The target is a (2Fe-2S)-binding protein from Pseudomonadota. Its site combines a short helix, bearing both hydrophobic and acidic side chains, with nearby loops and the C-terminal tail. The binder is an 87-residue minibinder that faces this site with its first and third helices.

Target sequence: MPTVVFTDPQGTEHRVEAPSGRSLMKIAVDHGVPGILGDCGGACSCATCHGYVDPAFAERLPARTETEEFMLEGVPDLRATSRLCCQLRMAPELDGIRIQLPDEQV

Starting binder sequence: SKKRILRRYIREYLRVIRQLAEKYFNDPDDSEEILRLAYEALDYIEEIEEMVENTPLSDRELRRIYRTLYEFEREIRKIIIEVRRNQ

Computed backbone of the complex, before any changes:
Amino acid sequence: MPTVVFTDPQGTEHRVEAPSGRSLMKIAVDHGVPGILGDCGGACSCATCHGYVDPAFAERLPARTETEEFMLEGVPDLRATSRLCCQLRMAPELDGIRIQLPDEQV
Amino acid sequence: SKKRILRRYIREYLRVIRQLAEKYFNDPDDSEEILRLAYEALDYIEEIEEMVENTPLSDRELRRIYRTLYEFEREIRKIIIEVRRNQ
Repeated sequence: MPTVVFTDPQGTEHRVEAPSGRSLMKIAVDHGVPGILGDCGGACSCATCHGYVDPAFAERLPARTETEEFMLEGVPDLRATSRLCCQLRMAPELDGIRIQLPDEQV
Repeated sequence: SKKRILRRYIREYLRVIRQLAEKYFNDPDDSEEILRLAYEALDYIEEIEEMVENTPLSDRELRRIYRTLYEFEREIRKIIIEVRRNQ
């Protein structure tokens, strides 16, 4: 079973099993990871699901869509490693992916 | 509460922003719908600014909300200009 590691804003790591094909945003919300919001019934479109992805995985990520790039322009503390977790789905090549959650979401 | 209502408006604003981006990048010829969504988003900015004035918020909360509103407003206005240029 692939896993994802979320580091919450307090520095606590949350290692979560994430079946291939599952949205990383939904996994974090269902696990109750602090620092990511799913308060519109889990739909990313109502809340920012911003995270910083470990650069070691950068080449394995799908390219950002133009929509994702647009939405990222408005997130607090945008970085080169910023992604919207609703755009990331677990796959075998992402096993062990690490995501730092920002201090604040929109 | 006032904060819960404000958060609901911010979420709706972000939803409209996403709809605008999806339309603009995937169906750029639909100028009427792109402009409709763009102006709807600008209307939300005005609504949220008014609500912020009447909602007790910390300085950190204020800065976060205004940063997001103004970052997206800048991008929305670029879209409006581009779409109108091609009409």

At the start, the binder's I17, A21, F25, F72 and I79 gather around F70 on the target helix, while its I10, L14 and T68 meet V106 at the target's C-terminus. Every structure here is computed, and each outcome is a predicted shift in binding rather than a measurement. Edits always refer to binder residues.

The first design makes two edits in helix 1, R15L and F25T. R15 grazes the target's S45 and C46, and F25 rests on the target's E66, T67 and F70. The predicted effect is strongly negative, and the start remains the running best. The variant cannot be placed reliably on the target. Losing the aromatic ring is a plausible cause, though the two edits cannot be separated.

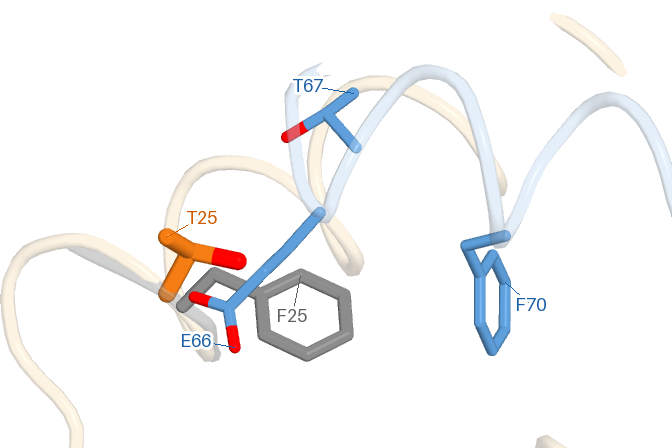
F25T overlaid on the starting pose, with the old side chain in gray, the new one in orange and target residues E66, T67 and F70 in blue. Dashes in these pictures mark polar contacts in a single prediction; some don't hold up in repeat predictions, and the text doesn't count them.

E75R reverses a charge in helix 3, where E75 lies against the target's F70 and close to its acidic E73. This brings a predicted gain, and the design becomes the running best. R75 keeps the F70 contact and also lies along E73, forming a salt bridge with it. Turning a repulsion into an attraction probably accounts for the improvement.

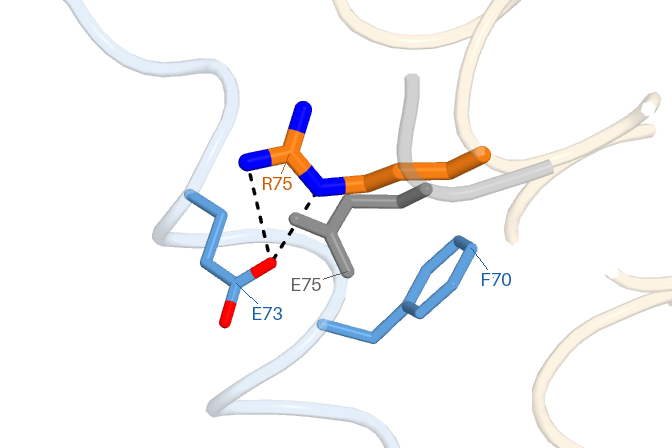
E75R beside target residues F70 and E73.

L14F and R18T come together in helix 1. L14 touches the target's C46 and V106, and R18 its S45 and M71. The design scores below the running best and is set aside. F14 meets the target's A47, M71 and V106, while T18 hydrogen-bonds to the backbone of S45 but no longer reaches M71. The ring may fit less well than leucine, or the polar threonine may suit this spot poorly.

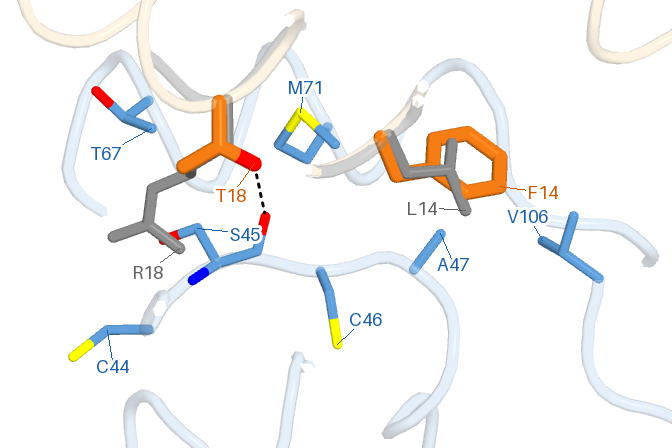
L14F and R18T with target residues including S45, C46, A47, M71 and V106.

The next design pairs R18M with N26L. R18 lies on the target's S45 and M71, while N26, farther along helix 1, only brushes the target's T67. The predicted effect is neutral, and neither edit is kept. M18 retains the arginine's contacts and adds T67, and L26 has no consistent partner. This suggests that position 18 does not need a positive charge.

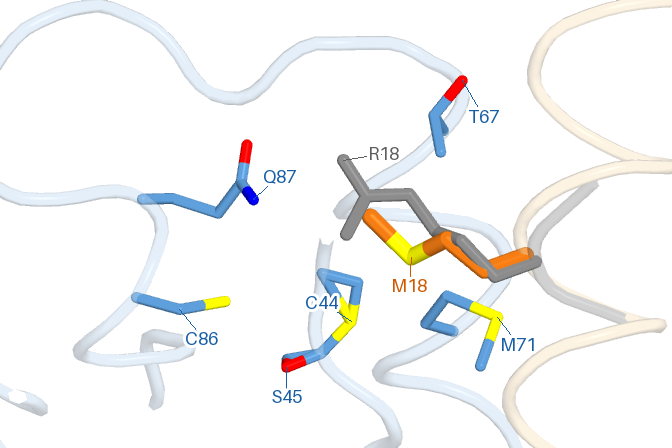
R18M near target residues S45, T67, M71 and Q87.

R18V changes that arginine alone, again where it meets the target's S45 and M71. The design scores about level with the running best, which stays in place. Valine touches both of the same residues, so the arginine probably contributes mostly nonpolar contact that a small hydrophobic side chain can match.

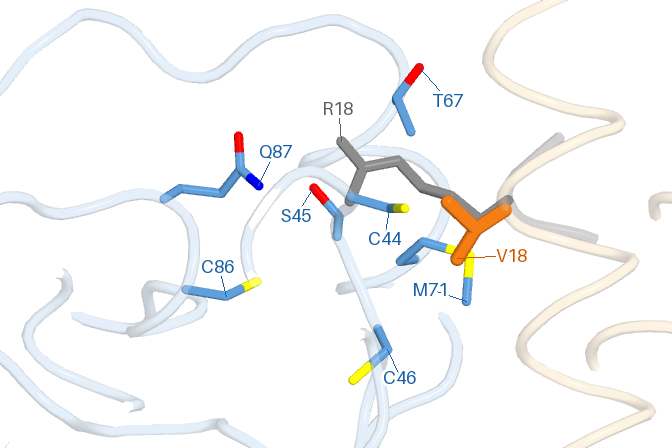
R18V with the target's S45, T67, M71 and neighboring residues.

F72I alters a helix 3 residue that sits against the target's F70, M71 and G74. The result is a large predicted loss, and F72 stays. Of those partners, isoleucine reaches only G74, and the binder's R75 also stops packing against the target's E73. The shorter, branched side chain seems unable to cover the hydrophobic surface that the ring spans.

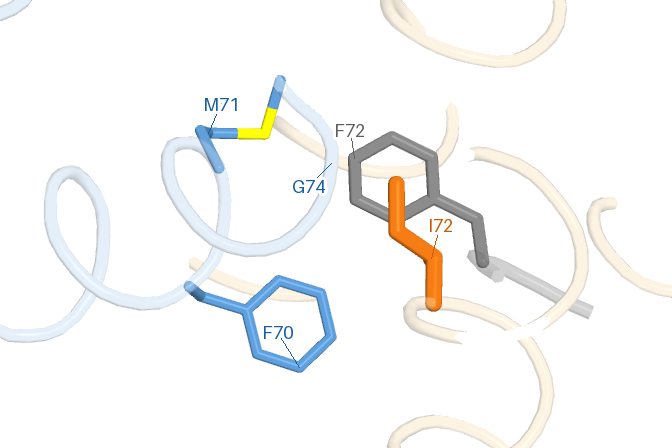
F72I facing target residues F70, M71 and G74.

R60I and R67A replace two arginines in helix 3. R60 forms a salt bridge with the target's E104, and R67 donates a hydrogen bond to the backbone of the target's V75. The predicted effect is negative, so both edits are dropped. Neither new residue holds a lasting contact with the target. Either missing polar interaction could explain the loss, as could both together.

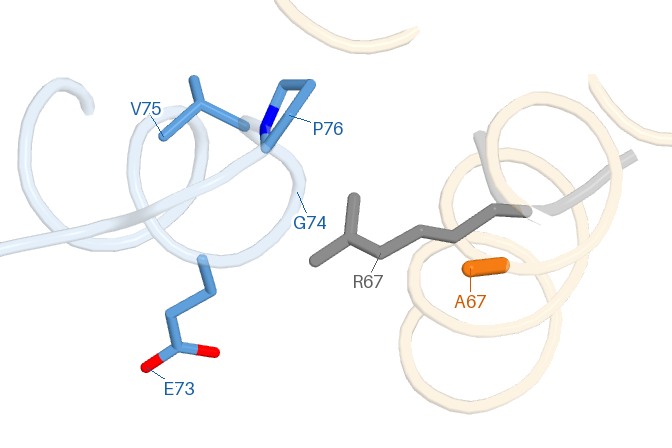
R67A alongside target residues E73, G74, V75 and P76.

T68D puts an aspartate in helix 3 where threonine touches the target's V106. The design scores far below the running best and is discarded. No dependable bound arrangement emerges, so there are no new contacts to read. V106 has a hydrophobic side chain and carries the chain's terminal carboxylate, and both would plausibly make a poor environment for an added negative charge.

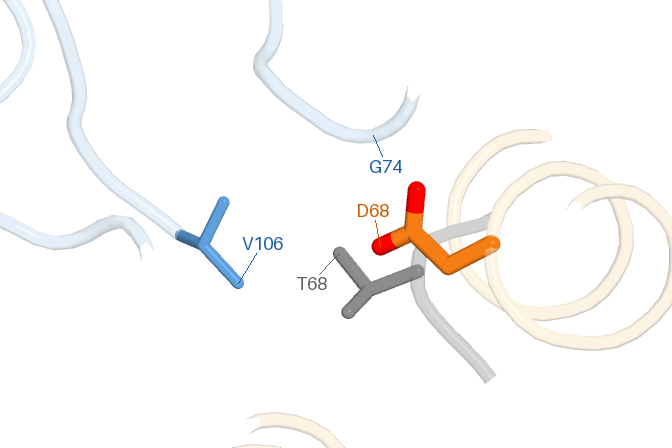
T68D with target residues G74 and V106.

R18W returns to the helix 1 arginine that lies on the target's S45 and M71. The predicted effect is positive, and W18 joins R75 in the running best. Tryptophan keeps both contacts and extends to the target's C44, T67, L84 and Q87. Elsewhere, the binder's R7 gains a salt bridge with the target's D39. The broad, rigid indole probably fills the space between the target's loop and helix more fully than arginine, methionine or valine.

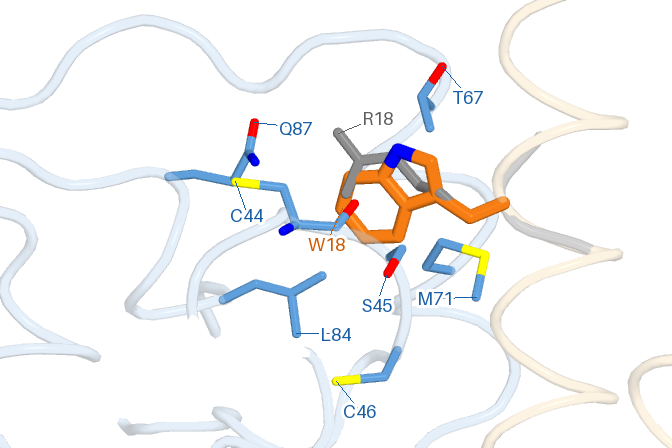
R18W among target residues C44, S45, T67, M71, L84 and Q87.

R67V edits a helix 3 arginine that now only skims the target's V75, P76 and D77. Predicted binding is essentially unchanged, and the edit is not carried forward. V67 just grazes P76. The binder's L14 picks up the target's M71, while its R7 loses the bridge to D39 and its R64 no longer rests on the target's E104. Position 67 appears to be peripheral in this background.

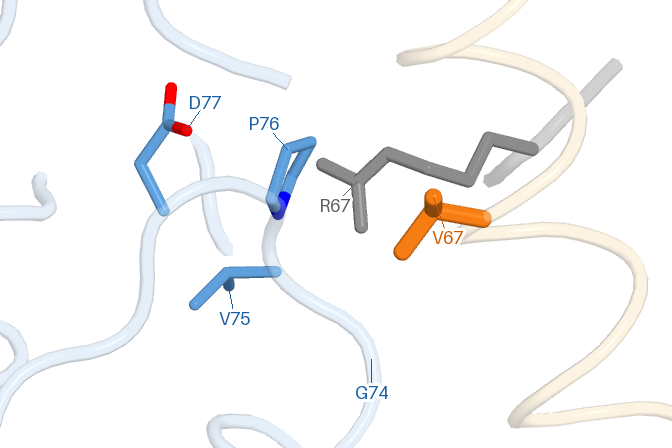
R67V next to target residues G74, V75, P76 and D77.

R11I and E71K change one residue in each contacting helix. R11 makes glancing contact with the target's D39, as E71 does with the target's G74. The design scores above the running best and replaces it, carrying both edits forward. I11 now packs against D39, and K71 against the target's E73. Closer packing at position 11 and a positive charge beside an acidic residue could each help, but their shares are unknown.

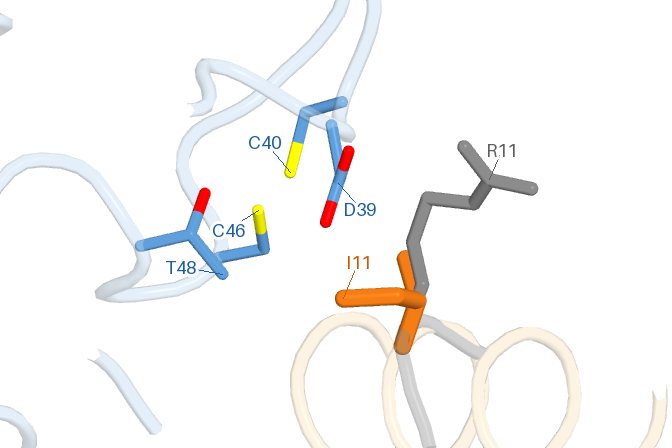
R11I near target residues D39, C40, C46 and T48.

F25L swaps the helix 1 phenylalanine that rests on the target's E66 and F70. A predicted loss follows, and F25 is retained. Leucine touches the target's E66 and T67 but misses F70, and the binder's A21 loses its contact with T67. An aromatic ring at this position is likely better shaped to reach the target's own ring.

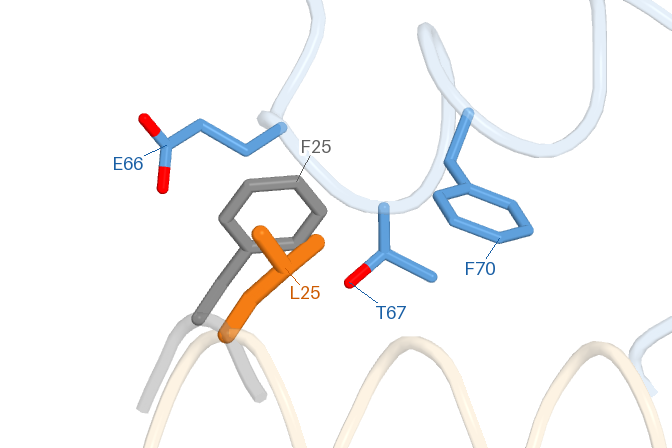
F25L against target residues E66, T67 and F70.

Another design combines F25Y with R67W. F25 contacts the target's E66 and F70, while R67 lightly touches its P76 and E104. There is no clear predicted gain or loss, and the running best stands. Y25 keeps both of the phenylalanine's partners, and W67 settles on P76. The binder's R60 and R64 gain salt bridges with the target's D77, and R64 hydrogen-bonds to the backbone of E104. The result fits a preference for an aromatic residue at 25, but the contacts do not explain why these additions bring no net benefit.

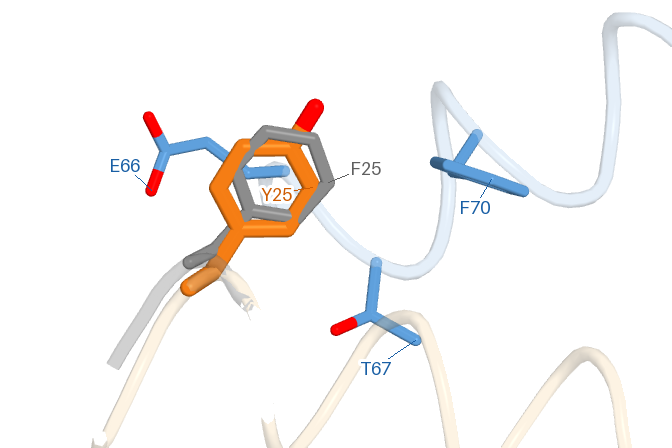
F25Y with target residues E66, T67 and F70.

R15S shortens a helix 1 side chain that at this point just reaches the target's C40. The design scores on a par with the running best and is not adopted. Serine makes only faint contact with the target's S45. Position 15 seems to contribute little, which points toward F25T as the likelier problem in the first design, although leucine at 15 is not tested alone.

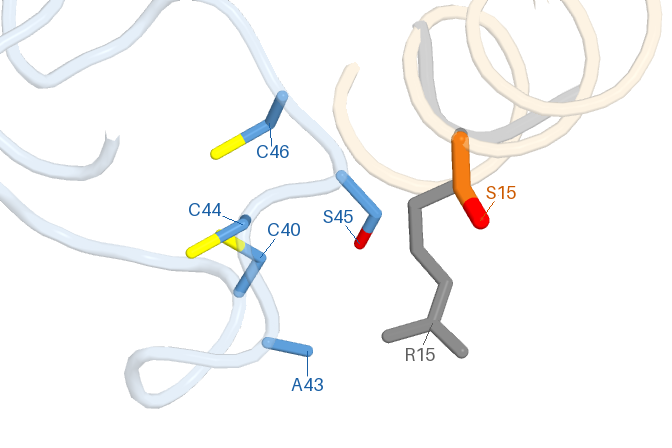
R15S beside target residues C40, A43, C44, S45 and C46.

W18S and A21L alter neighboring turns of helix 1. W18 spans the target's S45, T67, M71, L84 and Q87, and A21 sits against its T67 and F70. The predicted loss is large, and both edits are rejected. S18 offers only a hydrogen bond to the backbone of S45, while L21 touches T67, F70 and M71. The binder's R7, I17 and E22 lose their respective contacts with the target's D39, F70 and T67. Removing the indole may leave a gap, and the bulkier leucine may push the helix away, with neither effect isolated here.

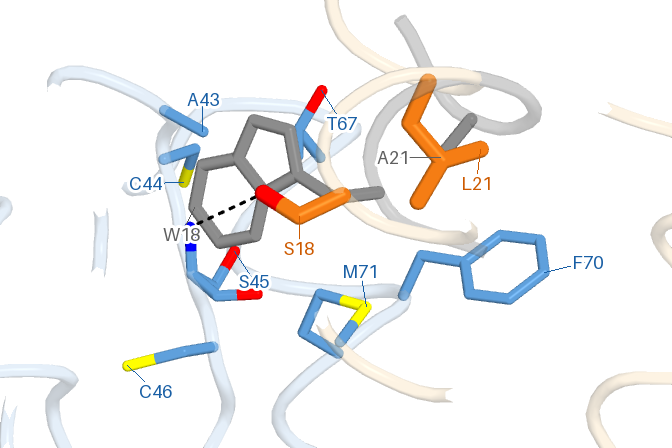
W18S and A21L with target residues including S45, T67, F70 and M71.

R64G and R75E both fall in helix 3. R64 leans on the target's E104, and R75 contacts the target's F70 and forms a salt bridge with its E73. The design lands far below the running best, so both arginines stay. Its position on the target is too uncertain to assign contacts. R75E undoes an earlier predicted gain and presumably restores the repulsion, while glycine removes a side chain and may destabilize the helix.

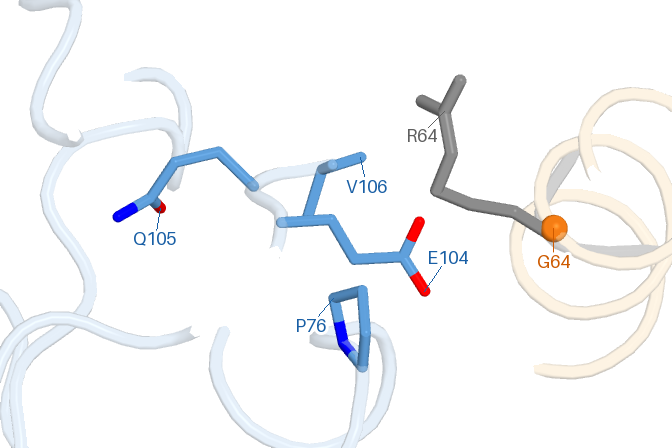
R64G overlaid on the running best's pose, with target residues P76, E104, Q105 and V106.

I17W changes a helix 1 isoleucine that lies against the target's F70 and M71. The predicted effect is sharply negative, and I17 is kept. Tryptophan still touches both residues, but the binder's R7 loses its salt bridge with the target's D39 and its hydrogen bond to the backbone of the target's V106. The binder's I11 also leaves D39. The large ring probably crowds a snug position and displaces the early part of the helix.

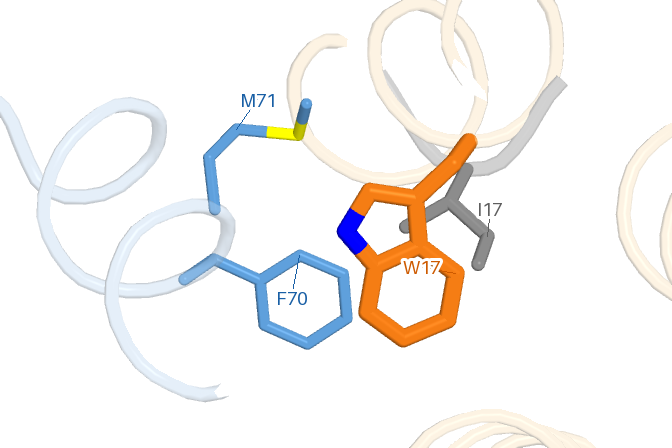
I17W facing target residues F70 and M71.

I17V edits the same isoleucine, in contact with the target's F70 and M71. The predicted effect is negligible, and the running best is unchanged. Valine preserves both contacts, and the binder's R15 comes to rest on the target's C40. This position apparently tolerates a slightly smaller side chain far more readily than a much larger one.

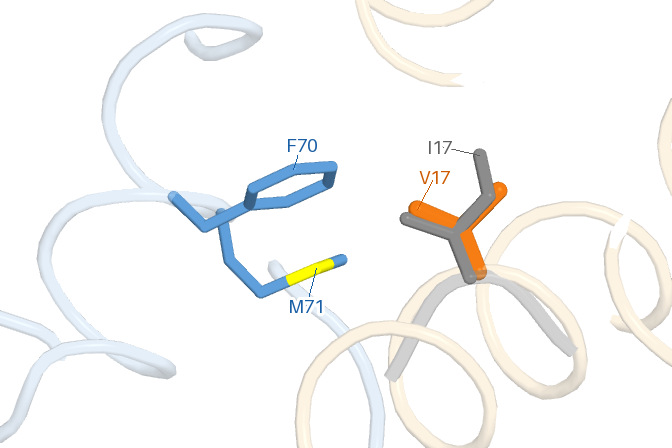
I17V with target residues F70 and M71.

The best design overall carries R11I, R18W, E71K and E75R. It scores far above the start in predicted binding, and its interface is modelled with confidence.

Final binder sequence: SKKRILRRYIIEYLRVIWQLAEKYFNDPDDSEEILRLAYEALDYIEEIEEMVENTPLSDRELRRIYRTLYKFERRIRKIIIEVRRNQ

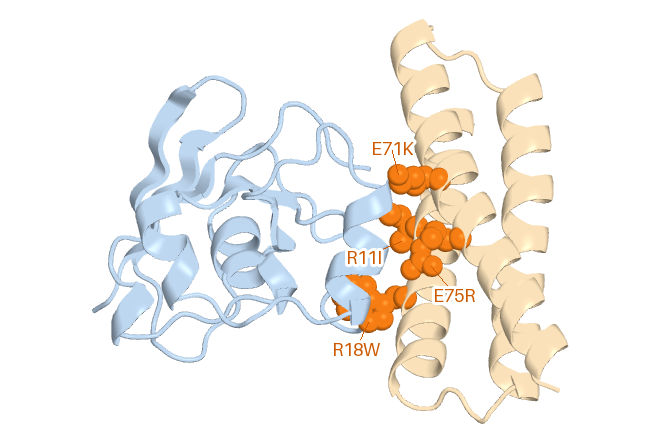
The whole final complex, with the target in pale blue, the binder in pale orange and the side chains from R11I, R18W, E71K and E75R as orange spheres.

The predictions favor a binder that covers the target's F70 and M71 with well-fitted hydrophobic side chains. On the binder, that means phenylalanine at 72, an aromatic ring at 25 and a compact isoleucine or valine at 17. Bulk is rewarded at 18, where tryptophan also reaches the target's L84 and Q87. Leucine at 14 and alanine at 21 are the safer choices, though their replacements are tested only in pairs.

Around this core, the predictions favor positive side chains facing the target's acids, most clearly the binder's R75 against the target's E73. The binder's R7 meets the target's D39, and its R60 and R64 meet the target's E104, but their individual contributions are not isolated. The binder's I11 and K71 are favored as a pair, and positions 15 and 67 appear tolerant. The changes to avoid are a negative charge at 68 or 75, tryptophan at 17, and loss of the rings at 18, 25 or 72.